# Reading a thioredoxin minibinder, side chain by side chain

The target is thioredoxin: MSENIINVTDASFEQDVLQSDVPVLVDYWAEWCGPCKMIAPVLEEIAEEYAGKLKVCKLNIDENEQTPPKFNIRGIPTLMLFKNGNVDATKVGALSKSQLAAFLDSNL

The starting minibinder is: SMEELREAVRAFEDAIAFIKRYLSERGFRKFERVYNWLLSGAKEEEDEAEQRVLIEQMREAIEYYLRKAEAKKAQ

Backbone model:
Amino acid sequence: MSENIINVTDASFEQDVLQSDVPVLVDYWAEWCGPCKMIAPVLEEIAEEYAGKLKVCKLNIDENEQTPPKFNIRGIPTLMLFKNGNVDATKVGALSKSQLAAFLDSNL
Amino acid sequence: SMEELREAVRAFEDAIAFIKRYLSERGFRKFERVYNWLLSGAKEEEDEAEQRVLIEQMREAIEYYLRKAEAKKAQ
């Protein structure tokens, strides 16, 4: 079910996100975060539908303490779109599938 | 409001002590980092609705780490 989503860490973030040849959507989440869990199935659907156009990554903020401060993450869930190693757009809070698709379609 | 935040912080004290007692030092540091990050955000948040969201996230984190500490105590 989640083979289209890449779990990234502080150690792999540079390679998997910043050096990616395609745009990357990063979901910052934590196990305790109810709204984060509500968007997880939406992310699975998006990852399948946008295969080839978008890489979808998840970063657990409980387990990876170095990356969130670098990008000024203030709350979760946070969805952050990277293009060519740079932050292109950010959306905070849980989204419906149509809202996430609109966000992506506006910025891809 | 700041009063709601202060009341929530007081209400969390016993839970935090329990978490500290029964989780490993590393486990408590993970909890403490997240809790303090949320608390800092809640102190700075001027919108009362958004502040309540952060207070609820503090509660969610507390409940999650309490369950982990309870599981460790039962071992």

Every structure and every change in binding described here is a computed prediction, not a measurement.

## Around the target's W32

Briefly, what does A to W at binder position 61 do to predicted binding? It impairs it severely. The binder's A61, on helix 3, rests against the target's W32, and with tryptophan there the complex cannot be modelled reliably. The likely reason is that a space suited to a methyl group cannot hold a double ring.

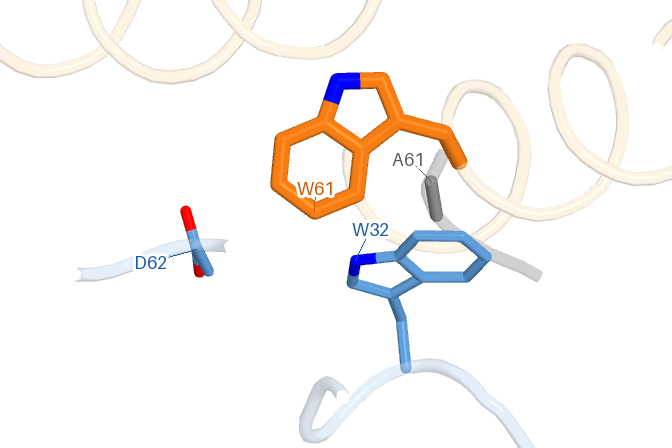
A to W at position 61, with the old side chain in gray, the new one in orange, and the target's W32 and D62 in blue. These views use one predicted model apiece and draw its polar contacts as dashes; only those that persist from model to model count as bonds in the text.

Should W to K at position 37, together with Y to H at position 64, be avoided? Yes, predicted binding drops sharply. The binder's W37, on helix 2, lies against the target's W32, I61, I73, R74 and G75 and hydrogen-bonds to the I73 backbone, while its Y64 covers the target's E31 and W32. The variant has no dependable placement. Lost aromatic surface is a plausible cause, though neither substitution can be blamed alone.

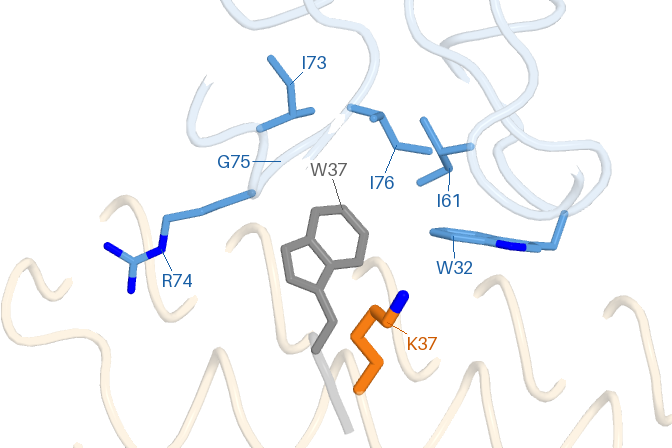
W to K at position 37, beside the target's W32, I61 and I73 to I76.

Is Y to L at position 64 a downgrade from the best design so far? Yes, a predicted downgrade. Leucine still touches the target's E31 and W32, so the contacts alone do not explain the loss. A flat ring may simply fit that surface better.

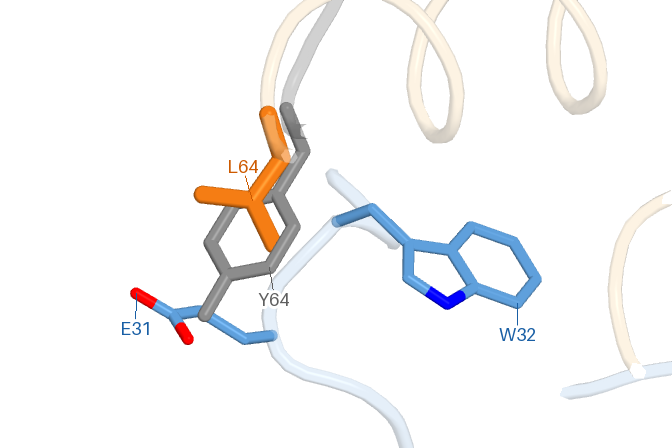
Y to L at position 64, beside the target's E31 and W32.

Would Q to Y at position 57 make a stronger or a weaker candidate? Much weaker, the prediction says. The binder's Q57, on helix 3, touches the target's W32 and hydrogen-bonds to its I76 backbone. Tyrosine leaves the binding arrangement uncertain, perhaps because its rigid ring is too bulky.

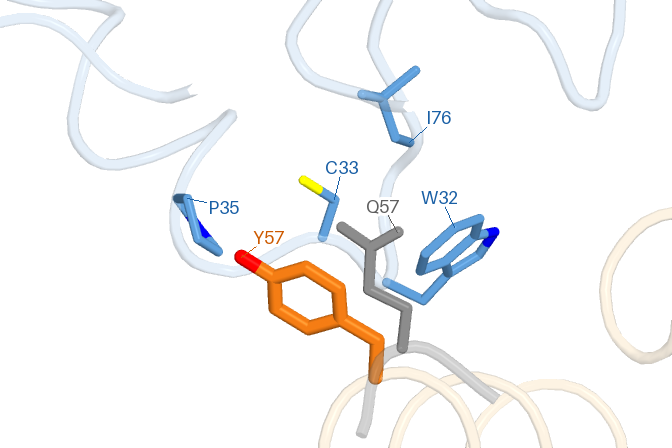
Q to Y at position 57, with the target's W32, C33, P35 and I76.

Is Q to V at position 57 predicted to improve on the best design so far? No, it is a setback. Valine cannot make glutamine's hydrogen bond, and its short, branched side chain may not reach the target's W32 well enough to compensate. There is no trustworthy structure to confirm this.

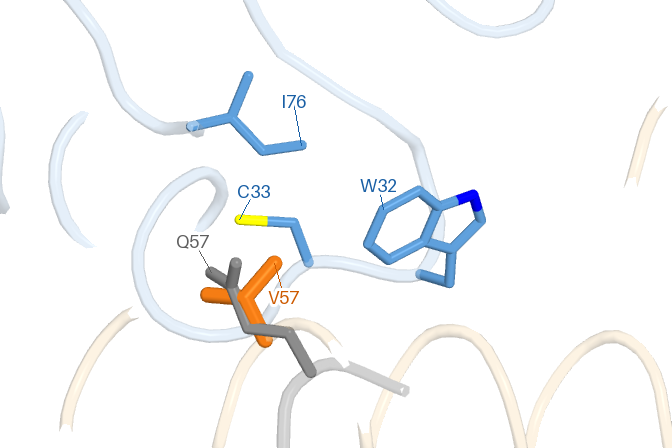
Q to V at position 57, with the target's W32, C33 and I76.

How does Q to L at position 57 affect the computed favourability of binding? It goes up, and L57 is carried forward. Leucine gives up the hydrogen bond to the target's I76 but stays against its W32. Longer than valine and smaller than tyrosine, it seems to offer a nonpolar fit worth more than that bond.

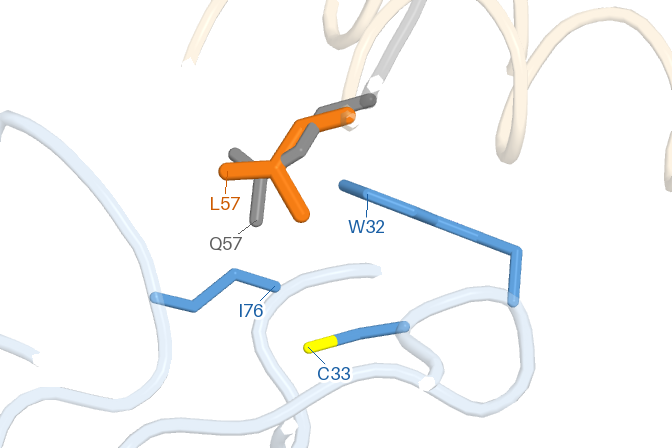
Q to L at position 57, with the target's W32, C33 and I76.

## Between the target's W32 and its I61 to E65 loop

What does Y to R at position 65 mean for predicted binding? A large loss. The binder's Y65, on helix 3, only grazes the target's W32 and D62 in this design, whereas arginine forms a salt bridge with D62. That looks like a gain, so the contacts do not account for the result.

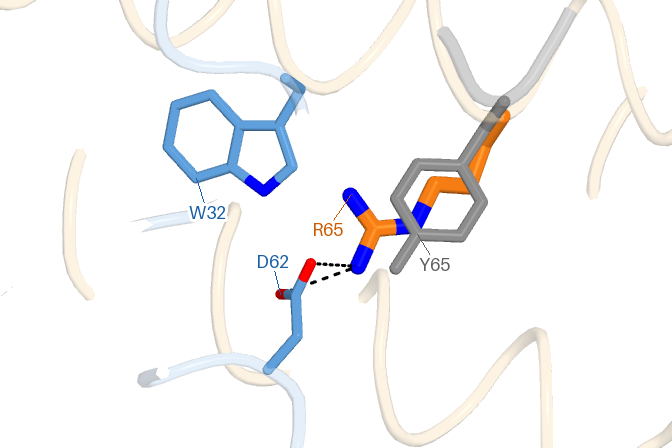
Y to R at position 65, near the target's W32 and D62.

Should we avoid pairing R to H at position 33 with L to M at position 57? Yes, modelled binding falls steeply. The binder's R33 forms a salt bridge with the target's E65 and a hydrogen bond to its I61 backbone, while L57 meets the target's W32. No clear binding arrangement emerges afterwards. Histidine, shorter and mostly neutral, probably cannot replace arginine, but methionine may contribute too.

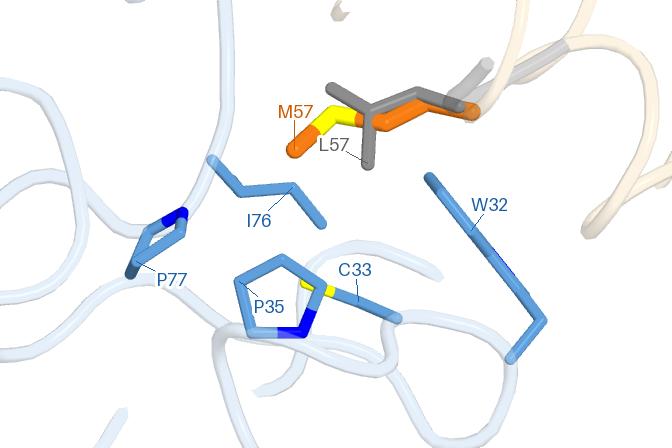
L to M at position 57, with the target's W32, C33, P35, I76 and P77.

Does V to M at position 34 count as a downgrade? Yes, binding is predicted to weaken. The binder's V34, on helix 2, sits against the target's W32. Methionine keeps that contact and also reaches the target's I61 and D62. Touching more does not help here, possibly because a long, flexible chain is costly to hold in place.

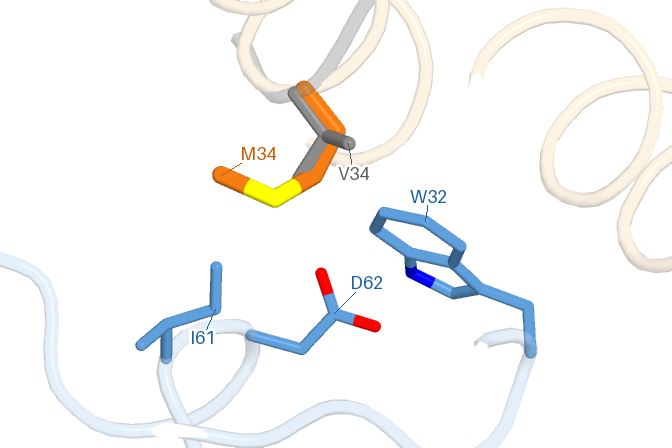
V to M at position 34, with the target's W32, I61 and D62.

Would V to D at position 34 plus W to N at position 37 bind more strongly or more weakly? Far more weakly, by prediction. Beforehand, valine touches the target's W32, and tryptophan spans its I61 and I73 to G75. Afterwards, the binder cannot be placed with confidence. Polar groups probably serve this surface poorly, though the two effects cannot be separated.

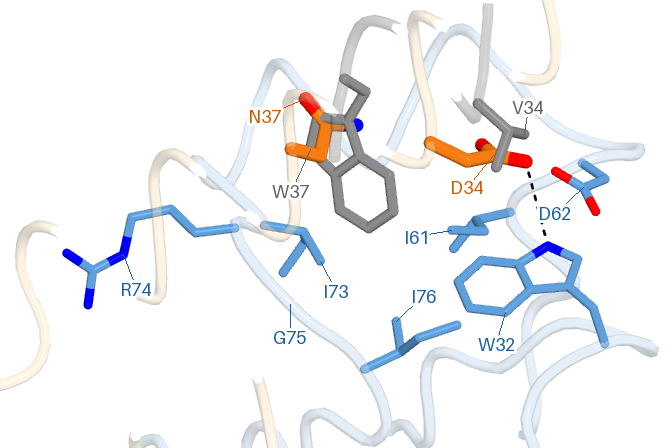
W to N at position 37 and V to D at position 34, with the target's W32, I61, D62 and I73 to I76.

## The flank at the target's R74

Are S to K at position 40 and L to F at position 54, taken together, a predicted improvement? Yes, and both are carried forward. Position 40, on helix 2, makes no lasting target contact with either side chain. On helix 3, L54 only brushes the target's R74 and G75, whereas F54 settles against R74. Meanwhile, the binder's W37 loses touch with the target's I61. Aromatic rings pair well with arginine, which could explain the gain, but this step isolates neither substitution.

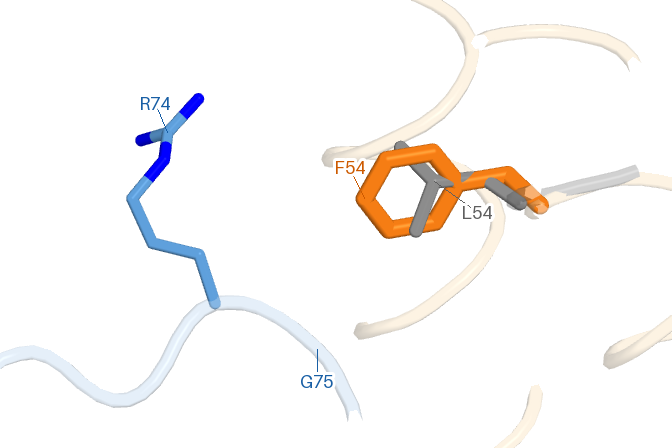
L to F at position 54, beside the target's R74 and G75.

How does the computed favourability of binding respond to E to N at position 44 with Y to M at position 64? It falls a long way. The binder's E44, on helix 2, forms a salt bridge with the target's R74, and Y64 lies over the target's E31 and W32. The variant yields no reliable complex, which may reflect the missing charge, the missing ring or both.

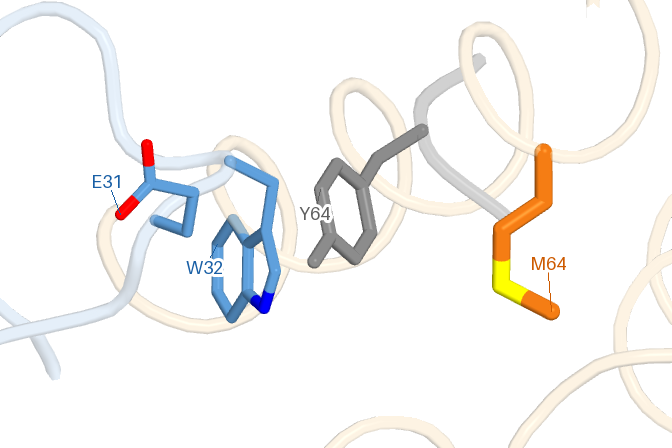
Y to M at position 64, laid onto the earlier design's pose beside the target's E31 and W32.

What about R to K at position 29 with E to D at position 44? Predicted binding suffers badly. The binder's R29 and E44 form salt bridges with the target's E65 and R74, respectively. Both substitutions preserve charge but shorten the side chain, so reach may matter at one site or both. The variant's structure is too uncertain to tell.

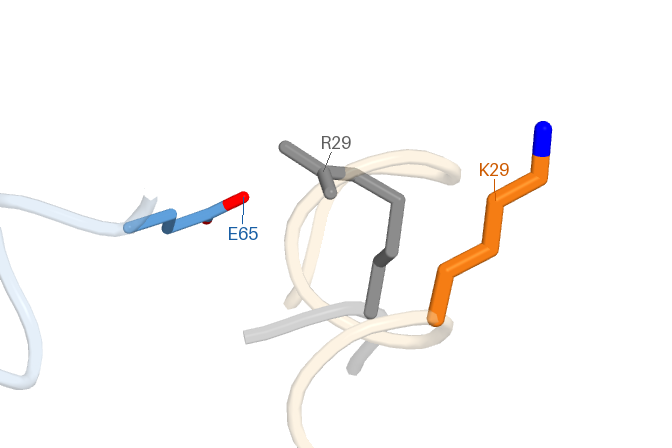
R to K at position 29, laid onto the earlier design's pose near the target's E65.

## Along the binder's helix 3

Should Y to R at position 65 be avoided now that K40 and F54 are present? Yes, predicted binding again drops heavily. In the best design so far, Y65 hydrogen-bonds to the target's D62, and this time arginine gives no convincing complex. An opposite charge near D62 appears to be no substitute for tyrosine.

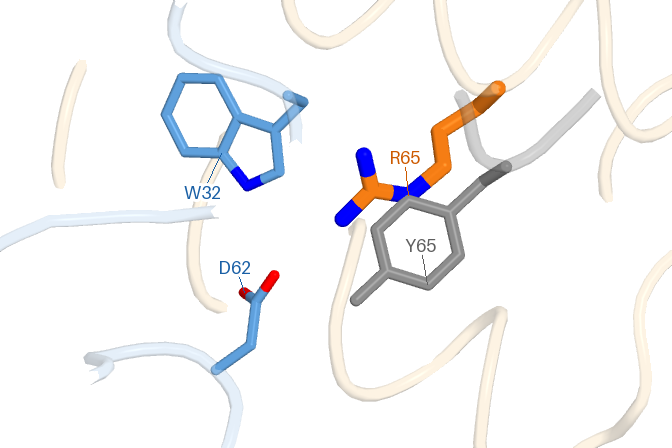
Y to R at position 65, with the target's W32 and D62.

Is Y to V at position 65 a downgrade? Yes, a large one in the prediction, with no settled placement on the target. Valine cannot supply tyrosine's hydrogen bond to the target's D62. Since arginine also fares poorly, the position may need the ring and hydroxyl together.

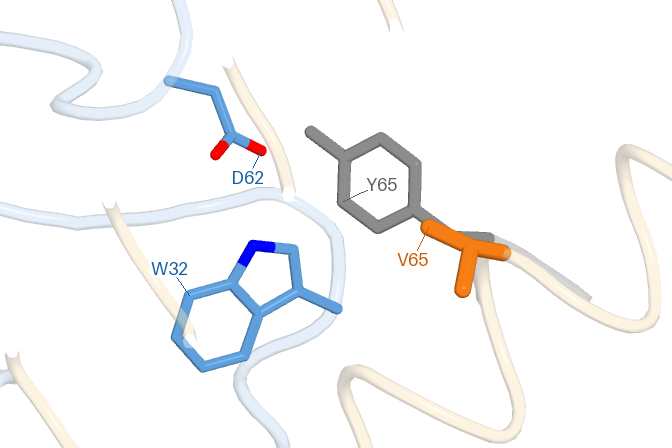
Y to V at position 65, laid onto the earlier design's pose near the target's W32 and D62.

Does Y to I at position 64 give a stronger or a weaker candidate? It is expected to be far weaker. Tyrosine rests on the target's E31 and W32, while isoleucine's contacts cannot be established. As with leucine, being nonpolar seems insufficient without the broad ring.

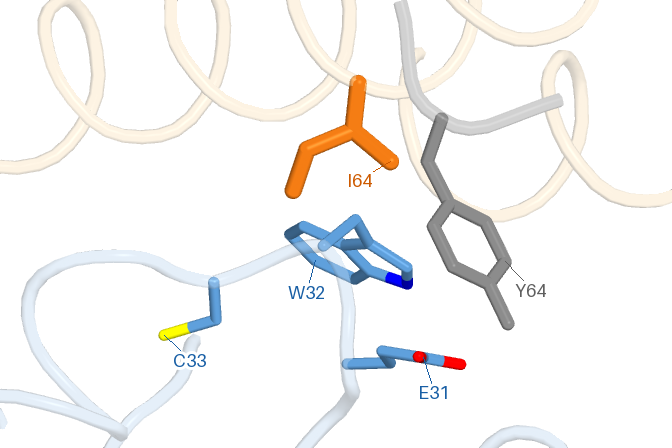
Y to I at position 64, with the target's E31, W32 and C33.

Is Y to R at position 64 predicted to beat the best design so far? No, it falls far behind. Arginine could in principle pair with the target's E31 and stack on its W32, the residues tyrosine touches, but no credible arrangement appears. This again suggests that tyrosine's shape matters.

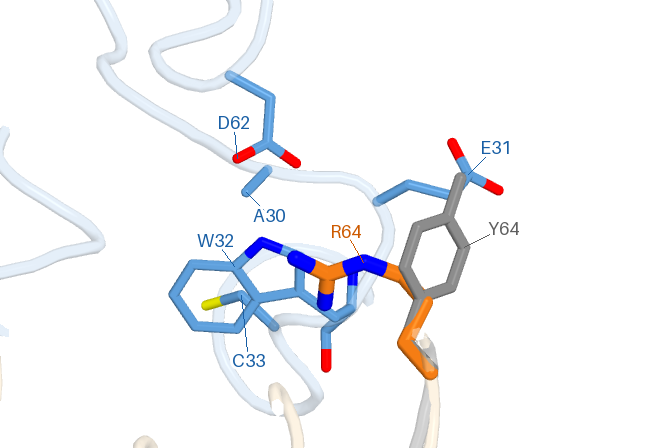
Y to R at position 64, laid onto the earlier design's pose with the target's A30 to C33 and D62.

How is the modelled favourability of binding affected by L to W at position 57 with E to Q at position 60? It plunges. Here the binder's L57 touches the target's W32 and C33, while E60 touches W32 and hydrogen-bonds to the target's G34 backbone. The variant's position is unresolved. Crowding by tryptophan would echo the tyrosine result at 57, though losing glutamate's charge may also count.

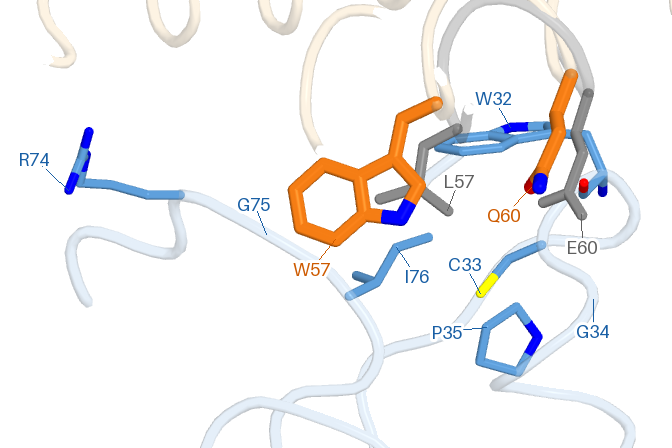
L to W at position 57 and E to Q at position 60, with the target's W32 to P35 and R74 to I76.

## Helix 2 beside the target's D62

Briefly, what does K to V at position 30 do to predicted binding? It improves it, and V30 is kept. The binder's K30 forms a salt bridge with the target's E63 in the starting design, but by this step it only skims D62 and E65. Valine nestles against D62. The binder's R33 also regains a hydrogen bond to the D62 backbone, and its W37 meets the target's I61 again. A compact side chain may let helix 2 sit closer to this loop.

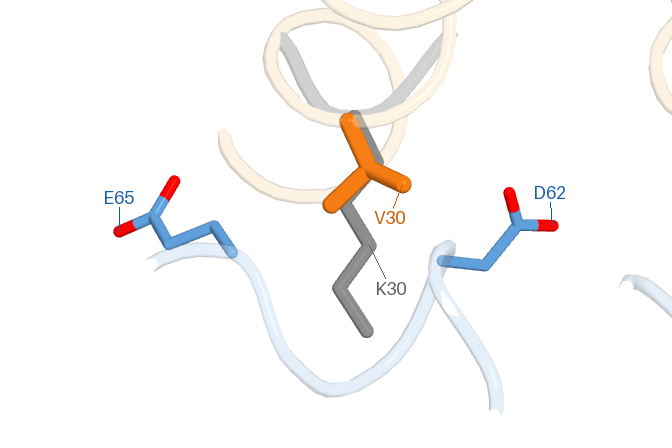
K to V at position 30, beside the target's D62 and E65.

## The whole interface

The best design overall carries V30, K40, F54 and L57. It is predicted to bind far better than the start, with a confidently modelled interface.

Its sequence is: SMEELREAVRAFEDAIAFIKRYLSERGFRVFERVYNWLLKGAKEEEDEAEQRVFIELMREAIEYYLRKAEAKKAQ

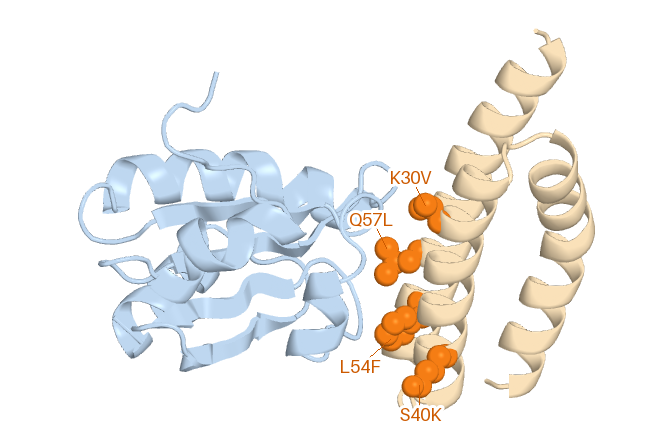
The final complex, with the target in pale blue, the binder in pale orange, and side chains that differ from the start as orange spheres.

The predictions favor a binder that closely surrounds thioredoxin's W32, using V34, L38, L57, E60, A61 and Y64. Size and shape appear decisive: a tiny side chain at 61, a compact one at 34, leucine at 57 and tyrosine's ring at 64. Alongside them, the binder's W37 spans the target's I61 and its I73 to I76 loop.

Around this core, the favored design keeps polar links from its R33, E44 and Y65 to the target's E65, R74 and D62, respectively. The evidence for binder positions 33, 37, 44 and 60 is less direct, since each changes only in a pair. Valine is preferred to lysine at 30. K40 and F54 are favored together, although neither shows a steady target contact in the final model.

The predictions argue against large rings at 57 or 61, against replacing the tyrosines at 64 and 65, and against assuming that an extra contact, a new salt bridge or a preserved charge makes a substitution safe.